The target is a cupredoxin domain-containing protein from Sphingomonadales.

Target sequence: MRKFTLLAALAAVVGPAQAQDPWAGAQIVQVRLSSFDFDPHDIVLPAGRPMVLRLHNASGGGHNFAARDFFRAAQVRPADQVKVVNGAVEVRGGTTVDVALVPAAGRYRLRCTHTFHTALGMSGSILVR

Starting binder sequence: DKEKKKFLKLMSKAEKVFLKRSKKKGLSPKKVKKFSREMRRSLINFENGGKQEIKDLEDFLKN

The two are predicted to dock like this:
Amino acid sequence: MRKFTLLAALAAVVGPAQAQDPWAGAQIVQVRLSSFDFDPHDIVLPAGRPMVLRLHNASGGGHNFAARDFFRAAQVRPADQVKVVNGAVEVRGGTTVDVALVPAAGRYRLRCTHTFHTALGMSGSILVR
Amino acid sequence: DKEKKKFLKLMSKAEKVFLKRSKKKGLSPKKVKKFSREMRRSLINFENGGKQEIKDLEDFLKN
Repeated sequence: MRKFTLLAALAAVVGPAQAQDPWAGAQIVQVRLSSFDFDPHDIVLPAGRPMVLRLHNASGGGHNFAARDFFRAAQVRPADQVKVVNGAVEVRGGTTVDVALVPAAGRYRLRCTHTFHTALGMSGSILVR
Repeated sequence: DKEKKKFLKLMSKAEKVFLKRSKKKGLSPKKVKKFSREMRRSLINFENGGKQEIKDLEDFLKN
């Protein structure tokens, strides 16, 4: 009966660690990075709730999601902490980066720090309430 | 030398991209000042031996 093997494989994928993950089933908020914008420009997040920040770069050049005070105040999932370097998440052209976190209440500045990008209008805000 | 010529050529291209976008988008005087400041910083870093500035300009021009 080949169907019983399928049940064991599914259990291995979901495992106890996944079942107790505070980010299991967490809301995904997508932000699109492009030349030279964030969409949405003004981001609203729920304070104190586990969520996944999904950063998609729809352009050919590199961008970042720079928000030092936002990341400093947030609880970033341990596995994703390496993705935050100097208060920014780098997103290579055509790729997506997910950062799971619990955001802290506040209002934060957002910009892309790549050369010239903020000057061309690549900035925004993050409101956590 | 060759690297300086390449840097200056890339900088000229970046300025043209900025001017075109500024005309189309109506970028504020504050954004124009910021662009000028970033150009000066990039030039100073390059002249002080910084090597990343060429790669940053090439990446910018991919957009």

All structures and outcomes here are computed predictions, with no affinity measurements to support them.

## Candidate 1

With Glu38→Ile and Lys62→Glu in the binder, the modelled interaction gets weaker than in the starting design, which remains the baseline. Glu38, in the second helix, lies against target Phe116 and hydrogen-bonds to its backbone. Isoleucine keeps the contact but has no polar group for the bond, a plausible cost. Binder position 62 only grazes the target either way, though the mutations are not tested separately.

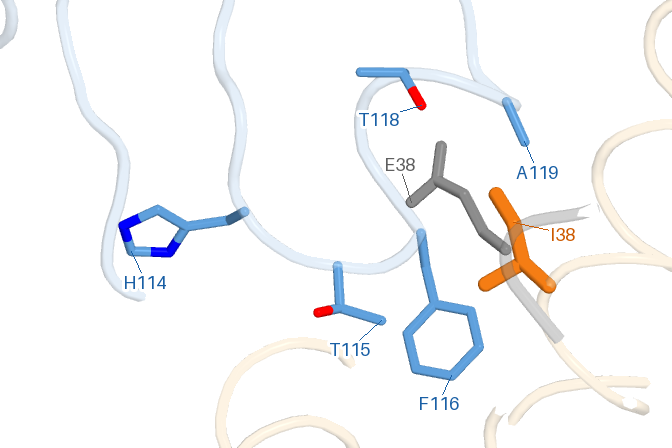
Glu38→Ile near target Thr115, Phe116 and Thr118, with the old side chain gray, the new one orange and target residues blue. Dashes in these pictures mark polar contacts in a single prediction; some don't hold up in repeat predictions, and the text doesn't count them.

## Candidate 2

Asn63→Ser makes the modelled interface deteriorate. The binder's terminal asparagine hydrogen-bonds to target Ser35, Ser59 and His63. The shorter serine bonds to target His117 instead, while binder Arg21 loses its hold on target Leu120 and binder Asp59 its bond to the backbone of target Gly62. Which change matters most is unclear.

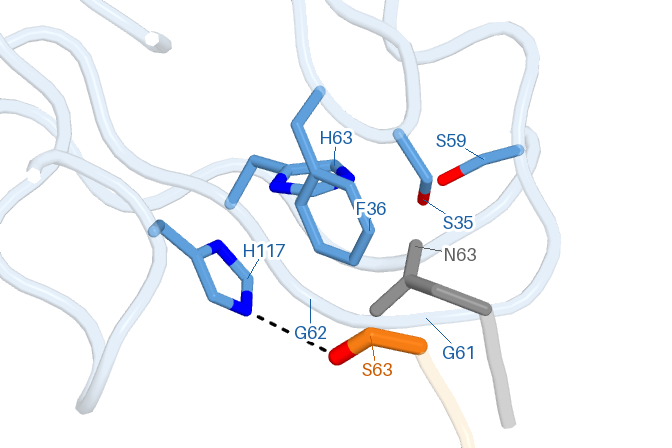
Asn63→Ser beside target Ser35, Ser59, His63 and His117.

## Candidate 3

Pairing Phe18→Leu with Lys31→Gln makes the modelled interaction much weaker, and no reliable placement of the binder emerges. In the baseline, Phe18 of the first helix rests against target Leu120, and Lys31 of the second touches target Ala119 and Gly121. A smaller side chain at 18 may cover Leu120 less well, but either mutation could be responsible.

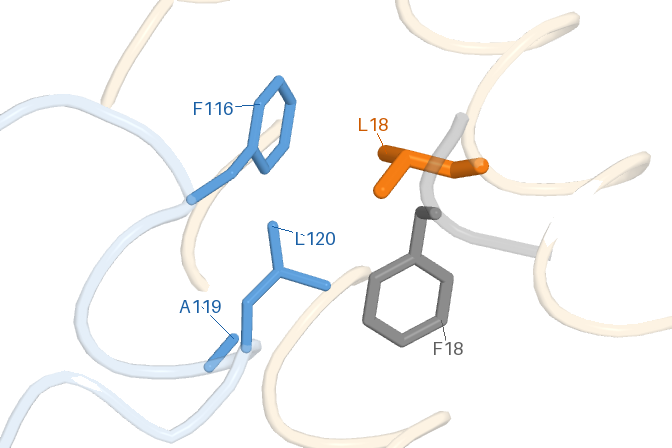
Phe18→Leu near target Phe116, Ala119 and Leu120.

## Candidate 4

The modelled interface deteriorates sharply with Asp56→Arg and Phe60→Met, leaving the binder's position uncertain. Both sit in its third helix. Asp56 only brushes target Thr115, whereas Phe60 nestles among target Phe36, Phe116, His117 and Leu120. Flexible methionine may be a poor substitute for a flat ring there, although the charge reversal at 56 could also contribute.

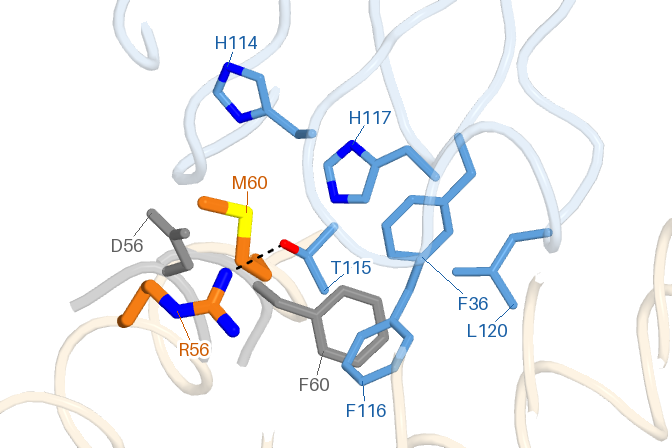
Phe60→Met and Asp56→Arg with target Phe36, Thr115, Phe116, His117 and Leu120.

## Candidate 5

Phe35→Met with Phe60→Ile gives a far weaker modelled interaction, with no dependable arrangement of the complex. Both binder rings originally touch target Phe116, from different helices. The replacements are still hydrophobic, which suggests that size and shape matter at one or both sites.

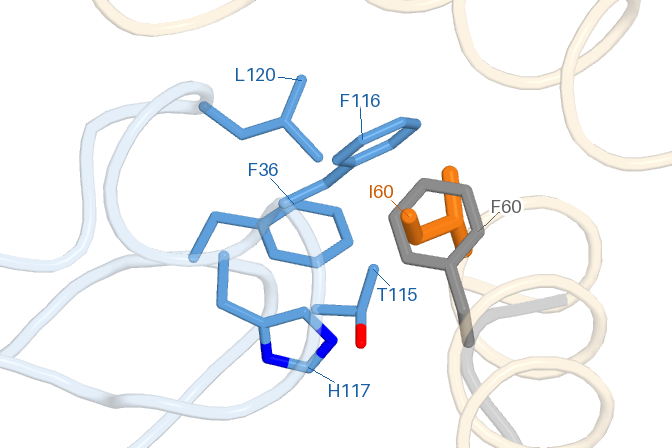
Phe60→Ile among target Phe36, Phe116, His117 and Leu120.

## Candidate 6

Under Asn63→Thr, the modelled interface deteriorates severely and the binder cannot be placed with confidence. Threonine offers a hydroxyl on a short, branched side chain in place of the amide that reaches target Ser35, Ser59 and His63. The contacts do not explain why it fares so much worse than serine.

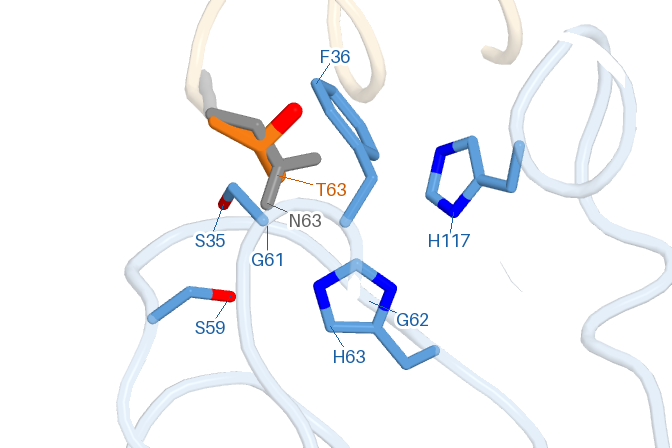
Asn63→Thr laid onto the baseline's pose, near target Ser35, Ser59 and His63.

## Candidate 7

Lys34→Trp leaves the modelled interaction weaker. Lys34, in the binder's second helix, lies along target Thr118 and Ala119, with its positive charge close to that of target Arg111. Tryptophan removes this pairing of like charges but finds no new partner. Its bulky, rigid ring may fit the site poorly enough to outweigh that relief.

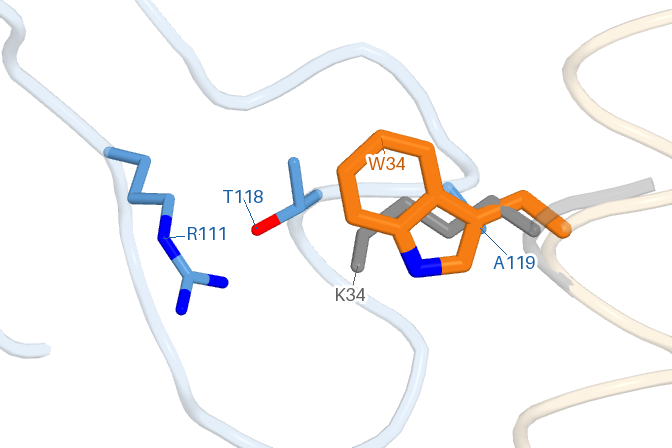
Lys34→Trp beside target Arg111, Thr118 and Ala119.

## Candidate 8

When Lys34→Met accompanies Phe60→Tyr, the modelled interface deteriorates. Binder Met34 still touches target Thr118 and Ala119, without the charge. Binder Tyr60 loses contact with target His117, and the binder's Arg21 and Leu27 give up contacts with target Leu120. The added hydroxyl may disturb the fit around the ring, but this pair cannot settle the cause.

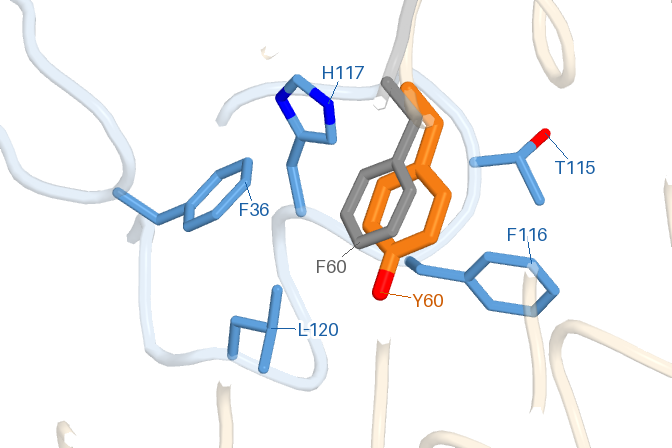
Phe60→Tyr among target Phe36, Phe116, His117 and Leu120.

## Candidate 9

Phe35→Asn makes the modelled interaction far weaker, with no trustworthy pose for the binder. A small polar amide replaces a ring that leans on target Phe116. Since nothing else changes, binder Phe35 appears important, whether for covering Phe116, holding the binder's helices together, or both.

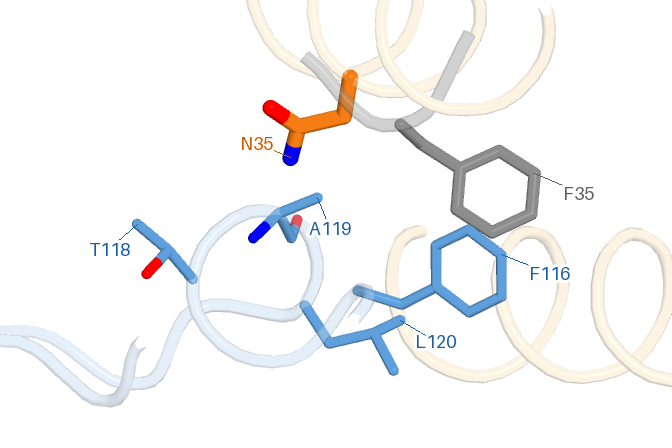
Phe35→Asn laid onto the baseline's pose, near target Phe116, Ala119 and Leu120.

## Candidate 10

With Asp56→Tyr, the modelled interaction stays about the same, and the starting design is still the baseline. The tyrosine reaches target His114, and binder Glu38 gains hydrogen bonds to the backbone of target His117 and Ala119. However, binder Arg21 and Leu27 lose touch with target Leu120, so gains and losses may cancel.

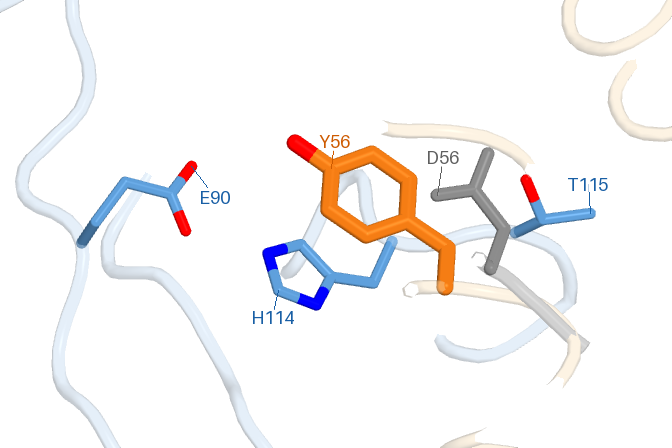
Asp56→Tyr near target Glu90, His114 and Thr115.

## Candidate 11

Leu27→Val and Lys31→Gln together make the modelled interaction much stronger, and this candidate becomes the baseline. Val27, in a binder loop, no longer keeps steady contact with target Leu120. Binder Gln31 stays against target Ala119 and adds a hydrogen bond to its backbone, a natural partner for an amide. Binder Lys25 also gains a salt bridge to target Asp37. These polar links may explain the gain, though neither mutation is isolated. Gln31 is evidently tolerated, which points to Leu18 as the likelier problem in candidate 3.

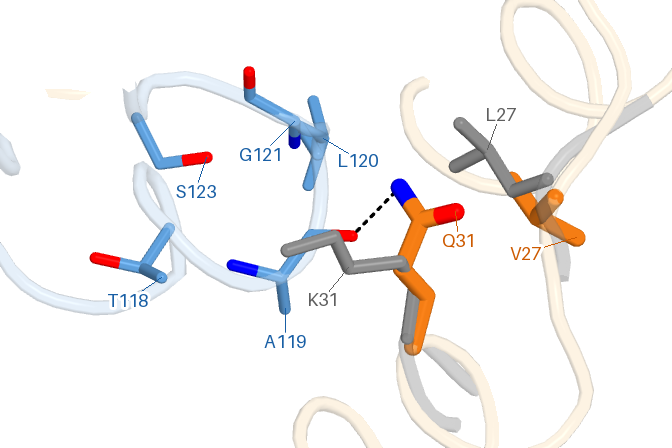
Lys31→Gln and Leu27→Val beside target Ala119, Leu120 and Gly121.

## Candidate 12

After Gln31→Phe, the modelled interface deteriorates greatly. The ring touches target Ala119 and Gly121, as the original lysine did, but cannot hydrogen-bond to the Ala119 backbone. This supports the idea that binder position 31 benefits more from a well-placed polar group than from hydrophobic bulk.

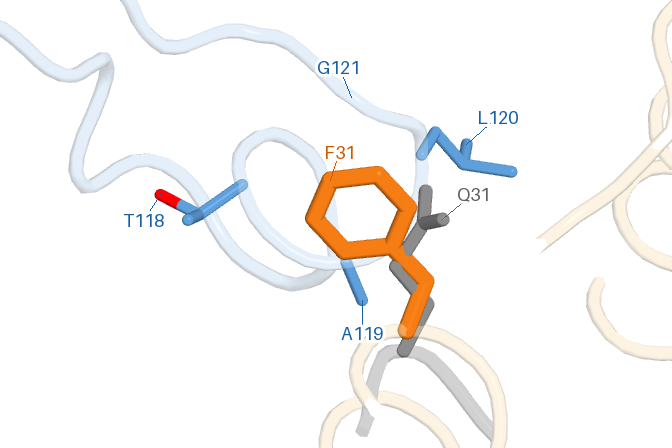
Gln31→Phe beside target Thr118, Ala119 and Gly121.

## Candidate 13

Lys34→Met, now on its own, makes the modelled interaction stronger and joins the baseline. Methionine preserves the contacts with target Thr118 and Ala119 while removing the positive charge near target Arg111. Unlike tryptophan, it is slender and flexible like lysine, so it probably relieves repulsion without spoiling the fit. Tyr60 thus looks the likelier liability in candidate 8, although the baselines differ.

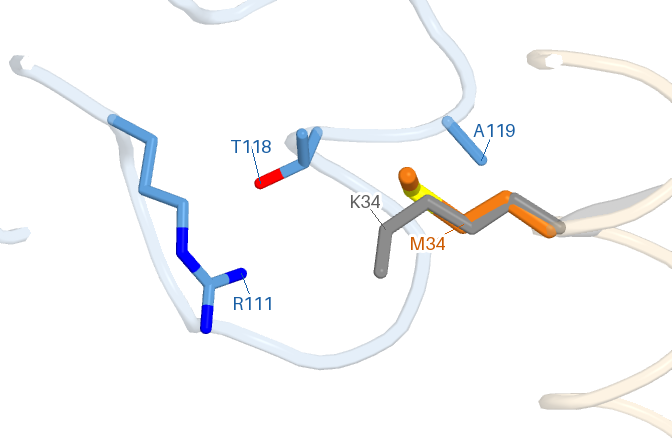
Lys34→Met beside target Arg111, Thr118 and Ala119.

## Candidate 14

The combination of Phe18→Asp and Phe60→Leu yields a much weaker modelled interaction. Binder Asp18 still touches target Leu120, but sets a charge against a nonpolar side chain. Binder Leu60 keeps target Phe36 and Phe116 while losing His117 and Leu120, and binder Gln31 comes away from target Ala119. Poorer burial of Leu120 is a plausible cause, to which both mutations could contribute.

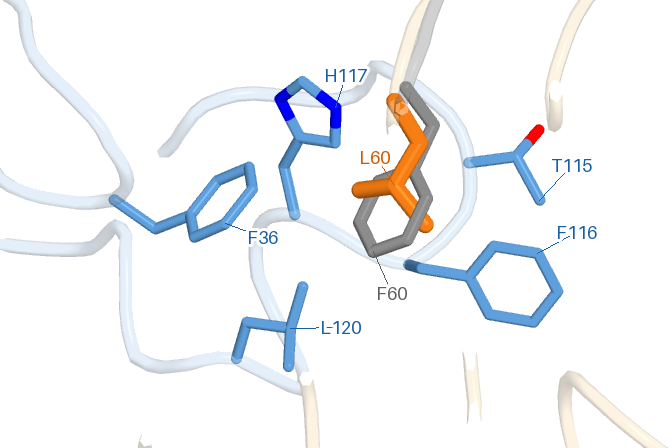
Phe60→Leu among target Phe36, Phe116, His117 and Leu120.

## Candidate 15

The modelled interface improves with Val27→Leu and Asp56→Ile, and both pass into the baseline. The restored binder Leu27 again reaches target Leu120. Binder Ile56 settles against target Thr115, which aspartate scarcely met. The added nonpolar contact may outweigh what is lost between binder Ala14 and target Phe116, and between binder Phe35 and target Ala119. Each mutation's share is unknown.

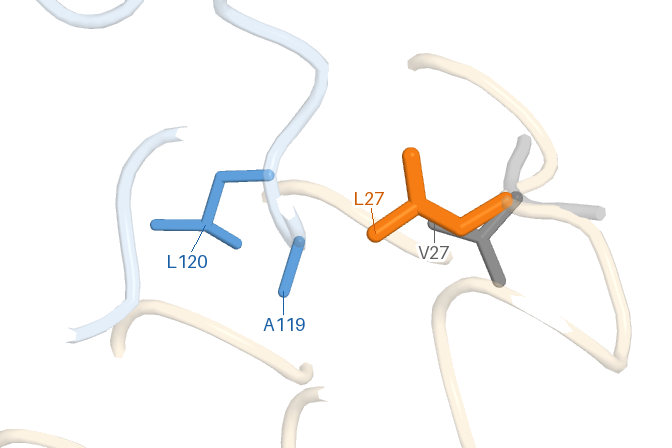
Val27→Leu beside target Ala119 and Leu120.

## Candidate 16

Asn63→Ile leaves the modelled interaction essentially unchanged and is not carried forward. Isoleucine touches target Ser35 but forfeits the asparagine's hydrogen bonds. Possibly in compensation, binder Lys62 forms a backbone-to-backbone hydrogen bond with target Gly61, and binder Phe35 meets target Leu120. The terminal amide therefore seems dispensable in this baseline, so lost bonds alone may not explain the serine and threonine results.

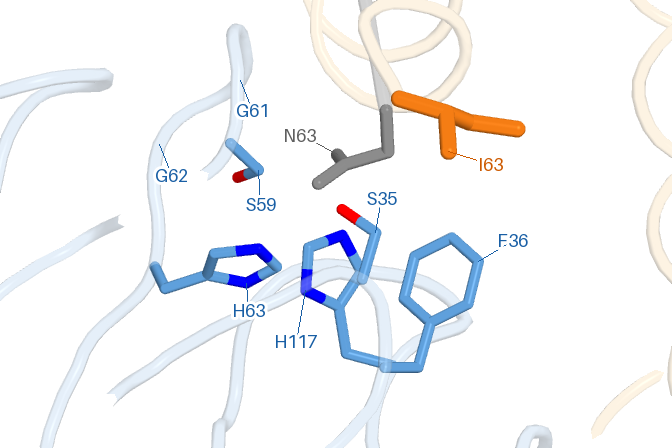
Asn63→Ile beside target Ser35, Phe36, Ser59 and His63.

## The final design

The best design is candidate 15, which differs from the start by Lys31→Gln, Lys34→Met and Asp56→Ile. Its modelled interaction is far stronger than that of the starting design, and its interface is predicted with confidence.

Final binder sequence: DKEKKKFLKLMSKAEKVFLKRSKKKGLSPKQVKMFSREMRRSLINFENGGKQEIKILEDFLKN

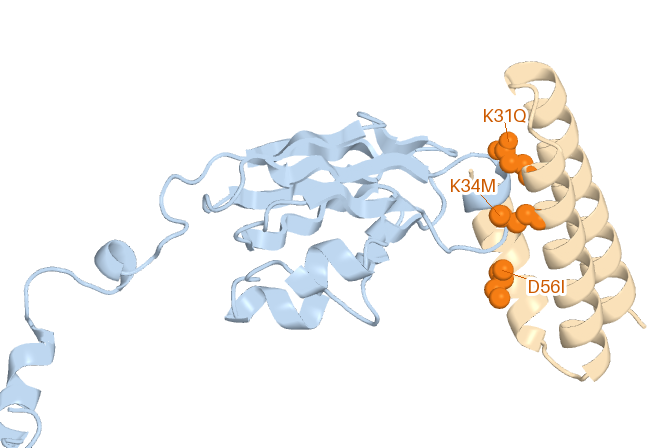
The whole final complex, with the target pale blue, the binder pale orange and side chains that differ from the start as orange spheres.

## What the target wants

The predictions favor a hydrophobic cover over target Phe36, Phe116 and Leu120. Binder Phe60 touches all of these, while Phe35, Met39 and Leu57 surround Phe116, and Phe18 and Leu27 meet Leu120. Phenylalanine is best kept at binder positions 18, 35 and 60. Every candidate replacing one has a weaker modelled interaction, although only position 35 is tested alone.

Around this core, the models favor polar side chains that reach the target's backbone: binder Gln31 to Ala119, Glu38 to Phe116, Asp59 to Gly62, and Arg21 to Phe36 and Leu120. Arg21 also forms a salt bridge with target Asp37. Binder position 34 prefers a slim, neutral side chain near target Arg111, and position 56 accommodates isoleucine against target Thr115. Asparagine suits the binder's terminus, though isoleucine does about as well in the final design.

The predictions argue against bulky rings at binder positions 31 and 34, a positive charge at 34, a small polar residue at 35, and serine or threonine at 63.